# Design review: a nanobody against a Paramecium SUMO-like protein

The target was a Rad60/SUMO-like domain-containing protein from Paramecium.

Target sequence: MSKDIVCTIDYPGGDKKFRVYLDSQKTPLDLMREFQPQIVQNQNKITFYFKQVVLNPNVPFLDQNIKDEDTILMNVEAEGG

Starting nanobody, numbered sequentially along the chain: EVQLQASGGGFVQPGGSLRLSCAASGSDFIILIVGWFRQAPGKEREFVSAINTLSESGSYYADSVKGRFTISRDNSKNTVYLQMNSLRAEDTATYYCAPALVSSGGPSLRYWGQGTQVTVSS

In silico complex, binder last:
């Protein structure tokens, strides 16, 4: 039962929004890897939220009630020390 | 609403070159991963190439085009390019660009915009 969607990732810390394609297997952990070398420093933590609930990084987006055209909040904690 | 517009197609002879462009139109969205796909008449669409628009080191290619095609981006223009060299008759197809996910490679058709025709004739 393959299904795919396009969603918006809202990154207010960088004042940017991203359009991303998610298939049935894509997890938040997979997406974190695409952002970390490009957007954030190595020790930063990325967390994804949907409707103020933290998404489980090991569960596909589509298995966590994410639907086509939904907006997912990306938070980056740039914690020193 | 963001739309990806493919352009730059045309007629070339075998061994020739073309550069395709994929420009984003719309509001404030960045397309993180842009993919190129093609469909020849009577055939299934196929993946050609993809790029993470934040890094050129995140480029991917189908085996059939490796070494001949190069994907790149111009961040100042929000445009992704596909440089196609050493073109062959088999490359004849309508070429589309669409959002993709680099690790997956294969997006749904419903996010395609208009394509640009590439014709390679011997």
């Amino acid at each position: 039962m393959s299904k795919d969607i396009v969603c918006t990732i809202d990154y207010p810390g960088g004042d940017k929004k991203f359009r991303v394609y998610l298939d049935s297997q894509k997890t938040p952990l997979d997406l974190m890897r695409e952002f970390q070398p490009q957007i954030v420093q190595n020790q930063n933590k990325i967390t994804f939220y949907f409707k103020q609930v933290v998404l489980n990084p090991n569960v596909p987006f589509l298995d966590q009630n994410i639907k086509d055209e939904d907006t997912i909040l990306m938070n980056v904690e740039a914690e020193g020390g | 609403e963001v739309q990806l517009q493919a352009s730059g197609g045309g007629f070339v002879q075998p061994g020739g070159s073309l550069r395709l462009s994929c420009a984003a139109s719309g509001s404030d969205f960045i397309i993180l991963i842009v993919g190129w796909f093609r469909q020849a008449p009577g055939k299934e669409r196929e993946f050609v190439s993809a790029i993470n628009t934040l890094s050129e080191s995140g480029s991917y290619y189908a085996d059939s085009v490796k070494g001949r095609f190069t994907i790149s981006r111009d961040n100042s223009k929000n445009t992704v390019y596909l440089q196609m060299n050493s073109l062959r008759a088999e490359d004849t197809a309508t070429y589309y660009c669409a959002p993709a996910l680099v690790s997956s490679g294969g997006p749904s058709l419903r996010y395609w915009g208009q394509g640009t025709q590439v014709t390679v004739s011997s």

Nothing was measured: all structures and effects on binding are a model's predictions.

## CDR1 and the target strand around F18

Trial 1 made D28W/F29I, and predicted binding was greatly improved. The starting nanobody had no reliable placement, whereas the variant rested I29 against target K17, F18 and R19. Binder W28 made no lasting contact, which points to the isoleucine, though neither replacement was tested alone. This design became the parent.

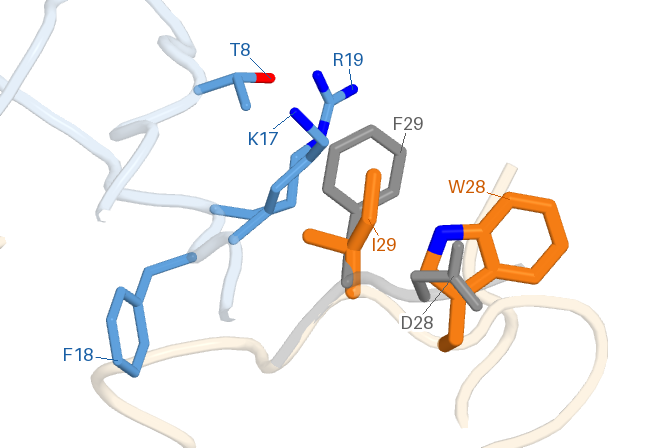
D28W/F29I beside target K17, F18 and R19, with old side chains gray, new ones orange and target residues blue. In every panel, a dashed line is a polar contact in that particular model; some don't hold up in repeat predictions, and the text doesn't count them.

## CDR2 and the target helix

With S55N/G58R/S104T in trial 2, predicted binding was essentially unchanged. Binder R58 formed a salt bridge with target E34 where glycine had made no steady contact. Position 55 still lay against target Q38, and 104 still grazed target K26. The parent was retained.

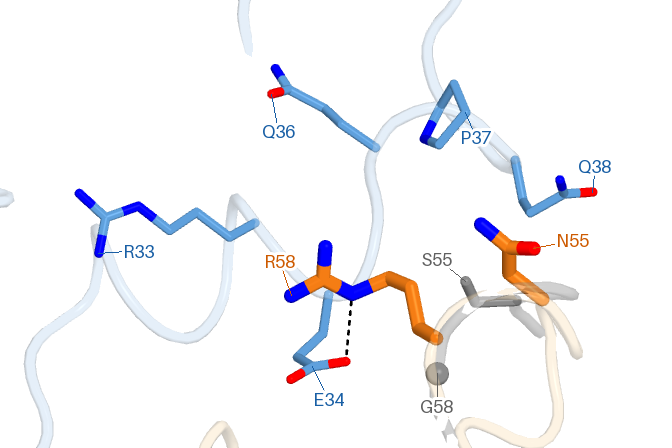
S55N/G58R near target R33, E34 and Q38.

## Backbone pairing by CDR1 and CDR3

Trial 3, L32N/V102P/L109M/R110Y, sharply reduced predicted binding and was dropped. The variant could not be placed with confidence. In the parent, L32 and V102 had paired with the backbones of target R19 and Y21, and R110 had formed a salt bridge with target D68. Proline's missing amide hydrogen, the polar asparagine or the lost charge could each have contributed.

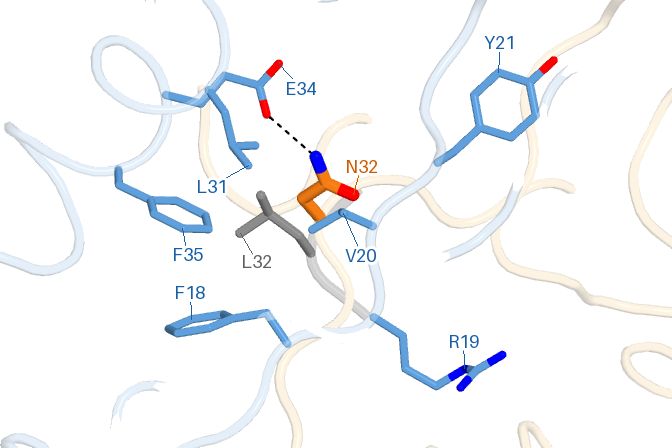
L32N among target R19, V20, E34 and F35.

The modelled interface deteriorated severely with L32F/S108R in trial 4, so the parent stayed. Binder L32 had fitted against target V20, E34 and F35, while S108 had hydrogen-bonded to target D4. No dependable arrangement remained, perhaps because phenylalanine fitted poorly between strand and helix.

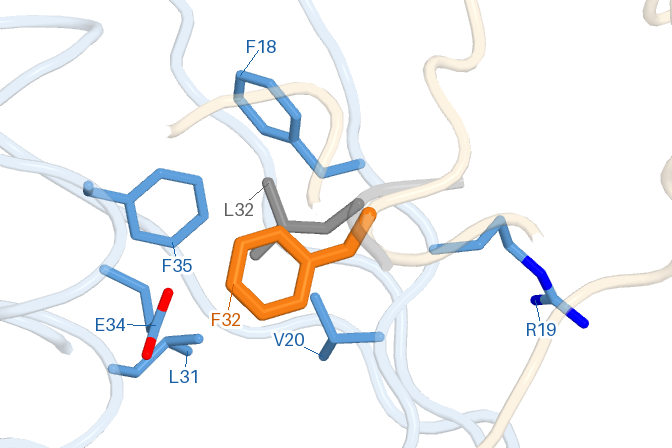
L32F with target V20, L31, E34 and F35.

In trial 5, I29Y/I30Q greatly reduced predicted binding and was not kept. Both isoleucines had lain against target F18, with binder I30 also pairing with the backbone of target K17 and R19. The variant had no credible placement, suggesting that this strand suited aliphatic side chains better than a large ring or a polar amide.

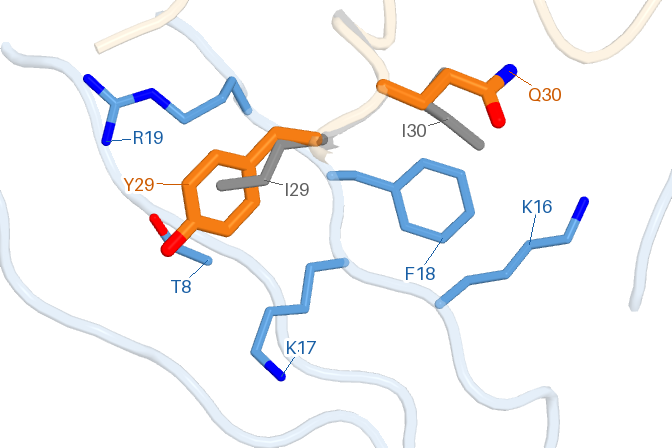
I29Y/I30Q along target K17, F18 and R19.

Trial 6 introduced P99H/S103A/S104I/R110N, and the modelled interface deteriorated badly. The parent, which was retained, had set P99 and R110 against target Y21, with S103 hydrogen-bonded to the backbone of target D30. Removing that hydroxyl and the charge facing target D68 may explain why no reliable complex emerged.

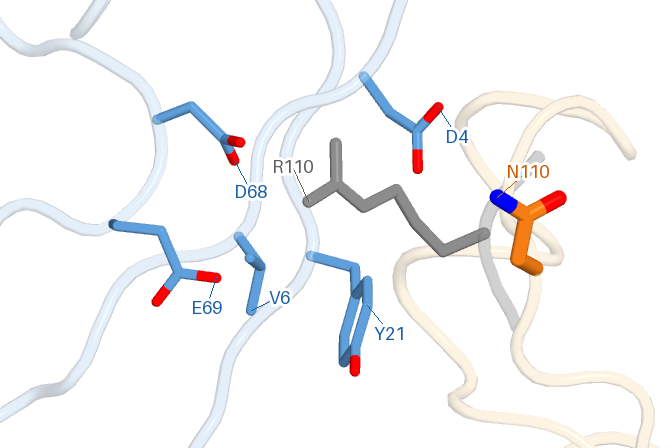
R110N laid onto the parent's pose, near target D4, Y21 and D68.

## The surface around target E34 and F35

Predicted binding was improved by L54Y/S55N in trial 7. Binder Y54 kept leucine's contacts with target F18 and F35 and reached K16 in place of Q38 and I39, while position 55 moved from target Q38 to P37. An aromatic ring plausibly suited the phenylalanines, especially as S55N had already appeared in a neutral trial. Both replacements were carried forward.

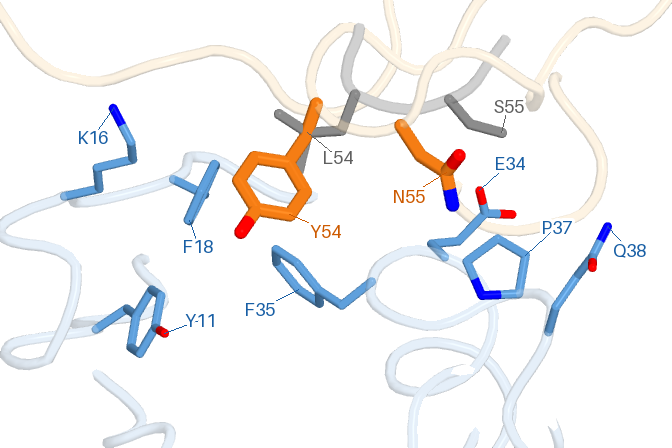
L54Y/S55N beside target K16, F18, F35 and P37.

Trial 8 combined I33L/N52D/V102I and strongly reduced predicted binding, leaving the parent in place. Binder N52 had hydrogen-bonded to the backbone and side chain of target E34, which an aspartate would probably repel. Isoleucine may also have crowded the site of binder V102 against target L22 and L31. The variant's position was too uncertain to tell.

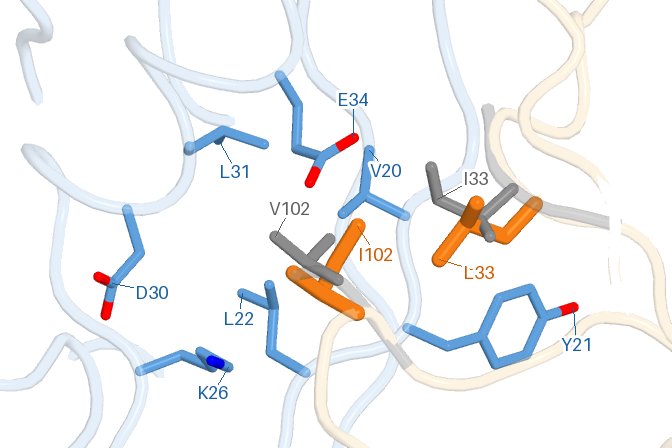
I33L/V102I near target Y21, L22, L31 and E34.

After I30Y/P99V/V102I/S103P in trial 9, the modelled interface deteriorated drastically, and the variant was discarded. It had no convincing placement. Binder I30 and V102 had paired with the target strand, P99 had touched target Y21, and the backbone of S103 had bonded to target E34. Added bulk or proline's constraint on the loop could have disturbed this arrangement.

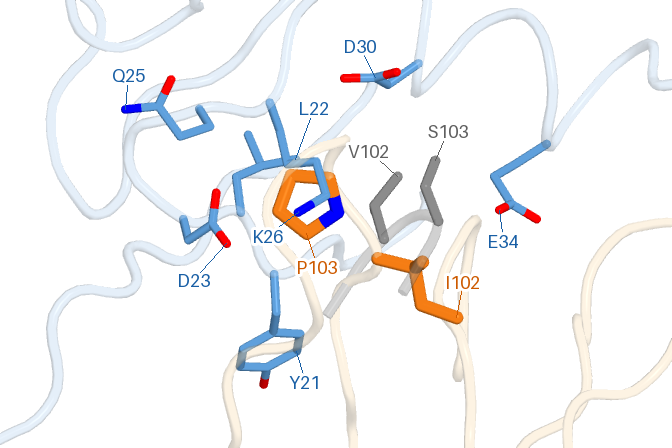
V102I/S103P overlaid on the parent's pose, with target Y21, L22, K26, D30 and E34.

The modelled interface improved in trial 10 with V34I/G58R/S104T/L109G, which became the parent. Binder R58 lay along target R33 and formed a salt bridge with target E34. The backbone of G109 hydrogen-bonded to target D4, which leucine had only brushed, while binder I34 and T104 made little or no contact. G58R and S104T had brought no net gain in trial 2, so the other replacements or the different parent probably mattered.

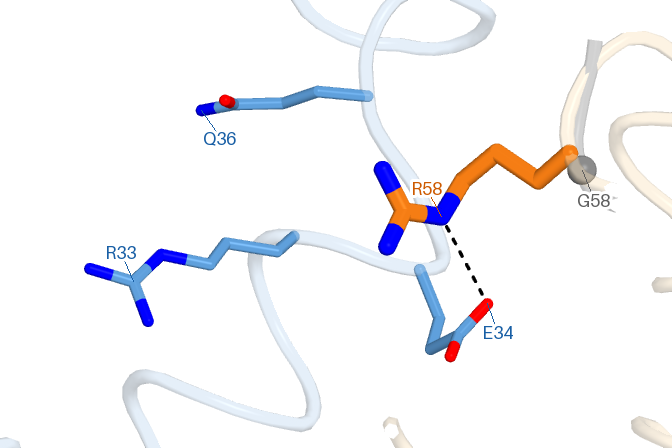
G58R next to target R33, E34 and Q36.

Y54L/R58K/L101G, in trial 11, reduced predicted binding by a wide margin and was set aside. Binder L101 had covered target D4, Y21, L22 and D23, but glycine merely skimmed Y21. K58 lost the salt bridge to target E34, L54 still met target F18 and F35, and the nanobody shifted. Lost packing at 101 was a likely contributor.

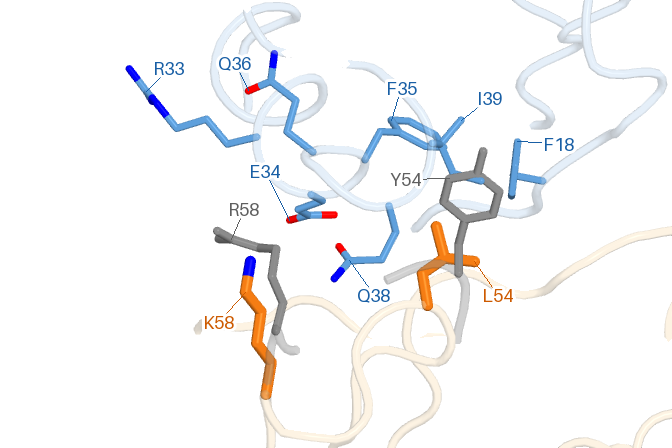
Y54L/R58K with target F18, R33, E34 and F35.

Trial 12 tested L32E/G109K, and predicted binding was heavily reduced. No trustworthy complex was obtained. Binder L32 had sat among target F18, V20 and F35, where burying a carboxylate would be costly, and lysine may have disturbed the backbone bond from 109 to target D4. Neither replacement was kept.

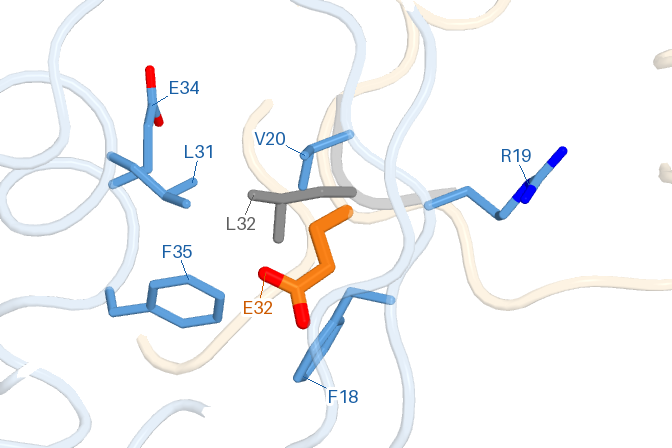
L32E superimposed on the parent's pose, among target F18, V20 and F35.

## CDR3 and target D4, D23 and D68

With N55S/S103A/R110W in trial 13, the modelled interface deteriorated greatly, and the parent stood. Tryptophan gave up arginine's salt bridge with target D68 and its packing against Y21. Binder A103 no longer held the target helix, S55 lost the hydrogen bond to target Q36, and the nanobody moved. These polar contacts may together have fixed its orientation.

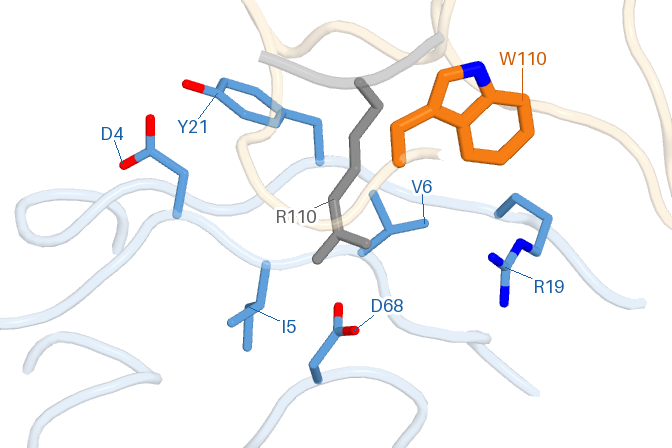
R110W near target V6, R19, Y21 and D68.

Trial 14, W28D/G105L/G106R, improved predicted binding and supplied the next parent. Where glycine had made no stable contact, R106 formed salt bridges with target D4 and D23, although R58 lost its bridge to target E34. Binder positions 28 and 105 had no steady contact before or after, so charge pairing at 106 was the likeliest explanation.

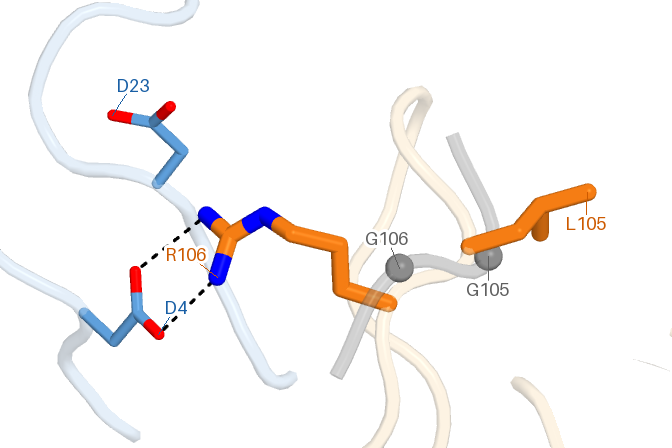
G105L/G106R beside target D4 and D23.

## The patch at target F18 and F35

Predicted binding was reduced by Y54K/N55D in trial 15, and the parent was kept. K54 still reached target F18 and F35, presumably through its aliphatic stem, but lost tyrosine's contact with target Y11. D55 only grazed target Q36, whose backbone had been hydrogen-bonded to the asparagine.

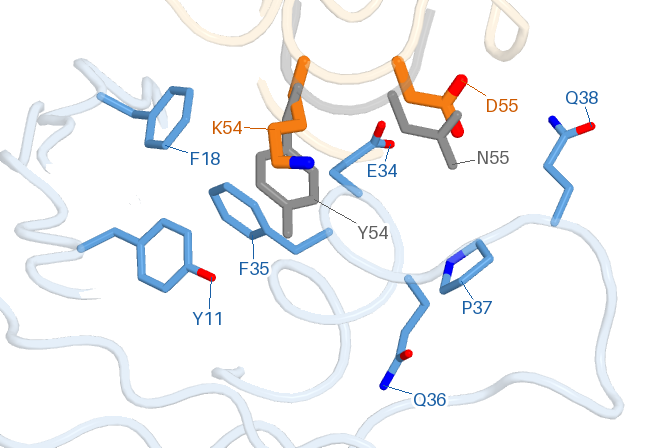
Y54K/N55D with target Y11, F18, F35 and Q36.

In trial 16, I30M/L32Y made the modelled interface deteriorate sharply and was rejected. M30 lost isoleucine's packing against target K16 and F18 and the backbone bond to target K17. Y32 kept the hydrophobic contacts and hydrogen-bonded to target E34, but binder I33 and N52 lost their hold on that glutamate, possibly displaced by the larger ring.

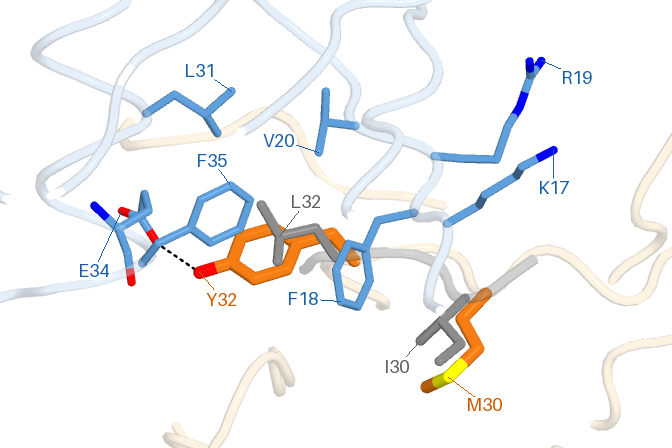
I30M/L32Y among target K17, F18, R19, E34 and F35.

## The whole interface

The best design came from trial 14, with a confidently modelled interface and predicted binding greatly improved over the start. It carried F29I/V34I/L54Y/S55N/G58R/S104T/G105L/G106R/L109G.

Final sequence: EVQLQASGGGFVQPGGSLRLSCAASGSDIIILIIGWFRQAPGKEREFVSAINTYNESRSYYADSVKGRFTISRDNSKNTVYLQMNSLRAEDTATYYCAPALVSTLRPSGRYWGQGTQVTVSS

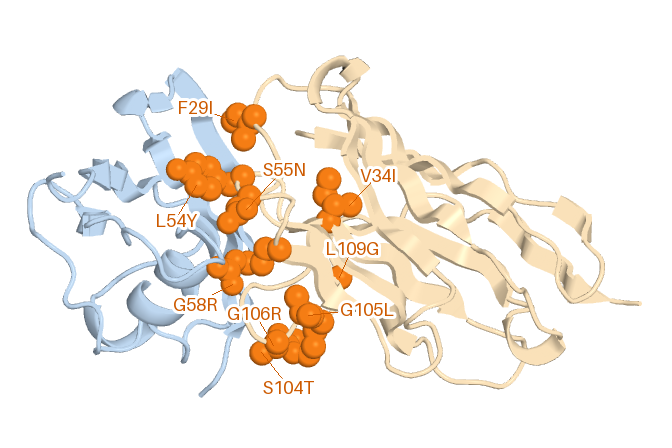
The final complex, with the target pale blue, the binder pale orange and side chains that differ from the start as orange spheres.

The predictions favored a binder that paired its backbone with target K17, R19 and Y21 through I30, L32 and V102, supported by nonpolar packing from I29, P99 and L101. In CDR2 they favored an aromatic Y54 against target Y11, F18 and F35, with N52, N55 and R58 hydrogen-bonding around the end of the target helix. In CDR3 they favored positive charge, with R106 facing target D4 and D23 and R110 facing target D68, alongside a small polar S103.

Every trial combined replacements, so preferences at single positions remain inferences. The most consistent warning concerned binder L32, where variants bearing polar, acidic or aromatic residues all had much lower predicted binding. The predictions also disfavored designs that replaced binder I30, P99, V102 or S103, removed the side chain at 101 or the charge at 110, or put aspartate at 52 or 55.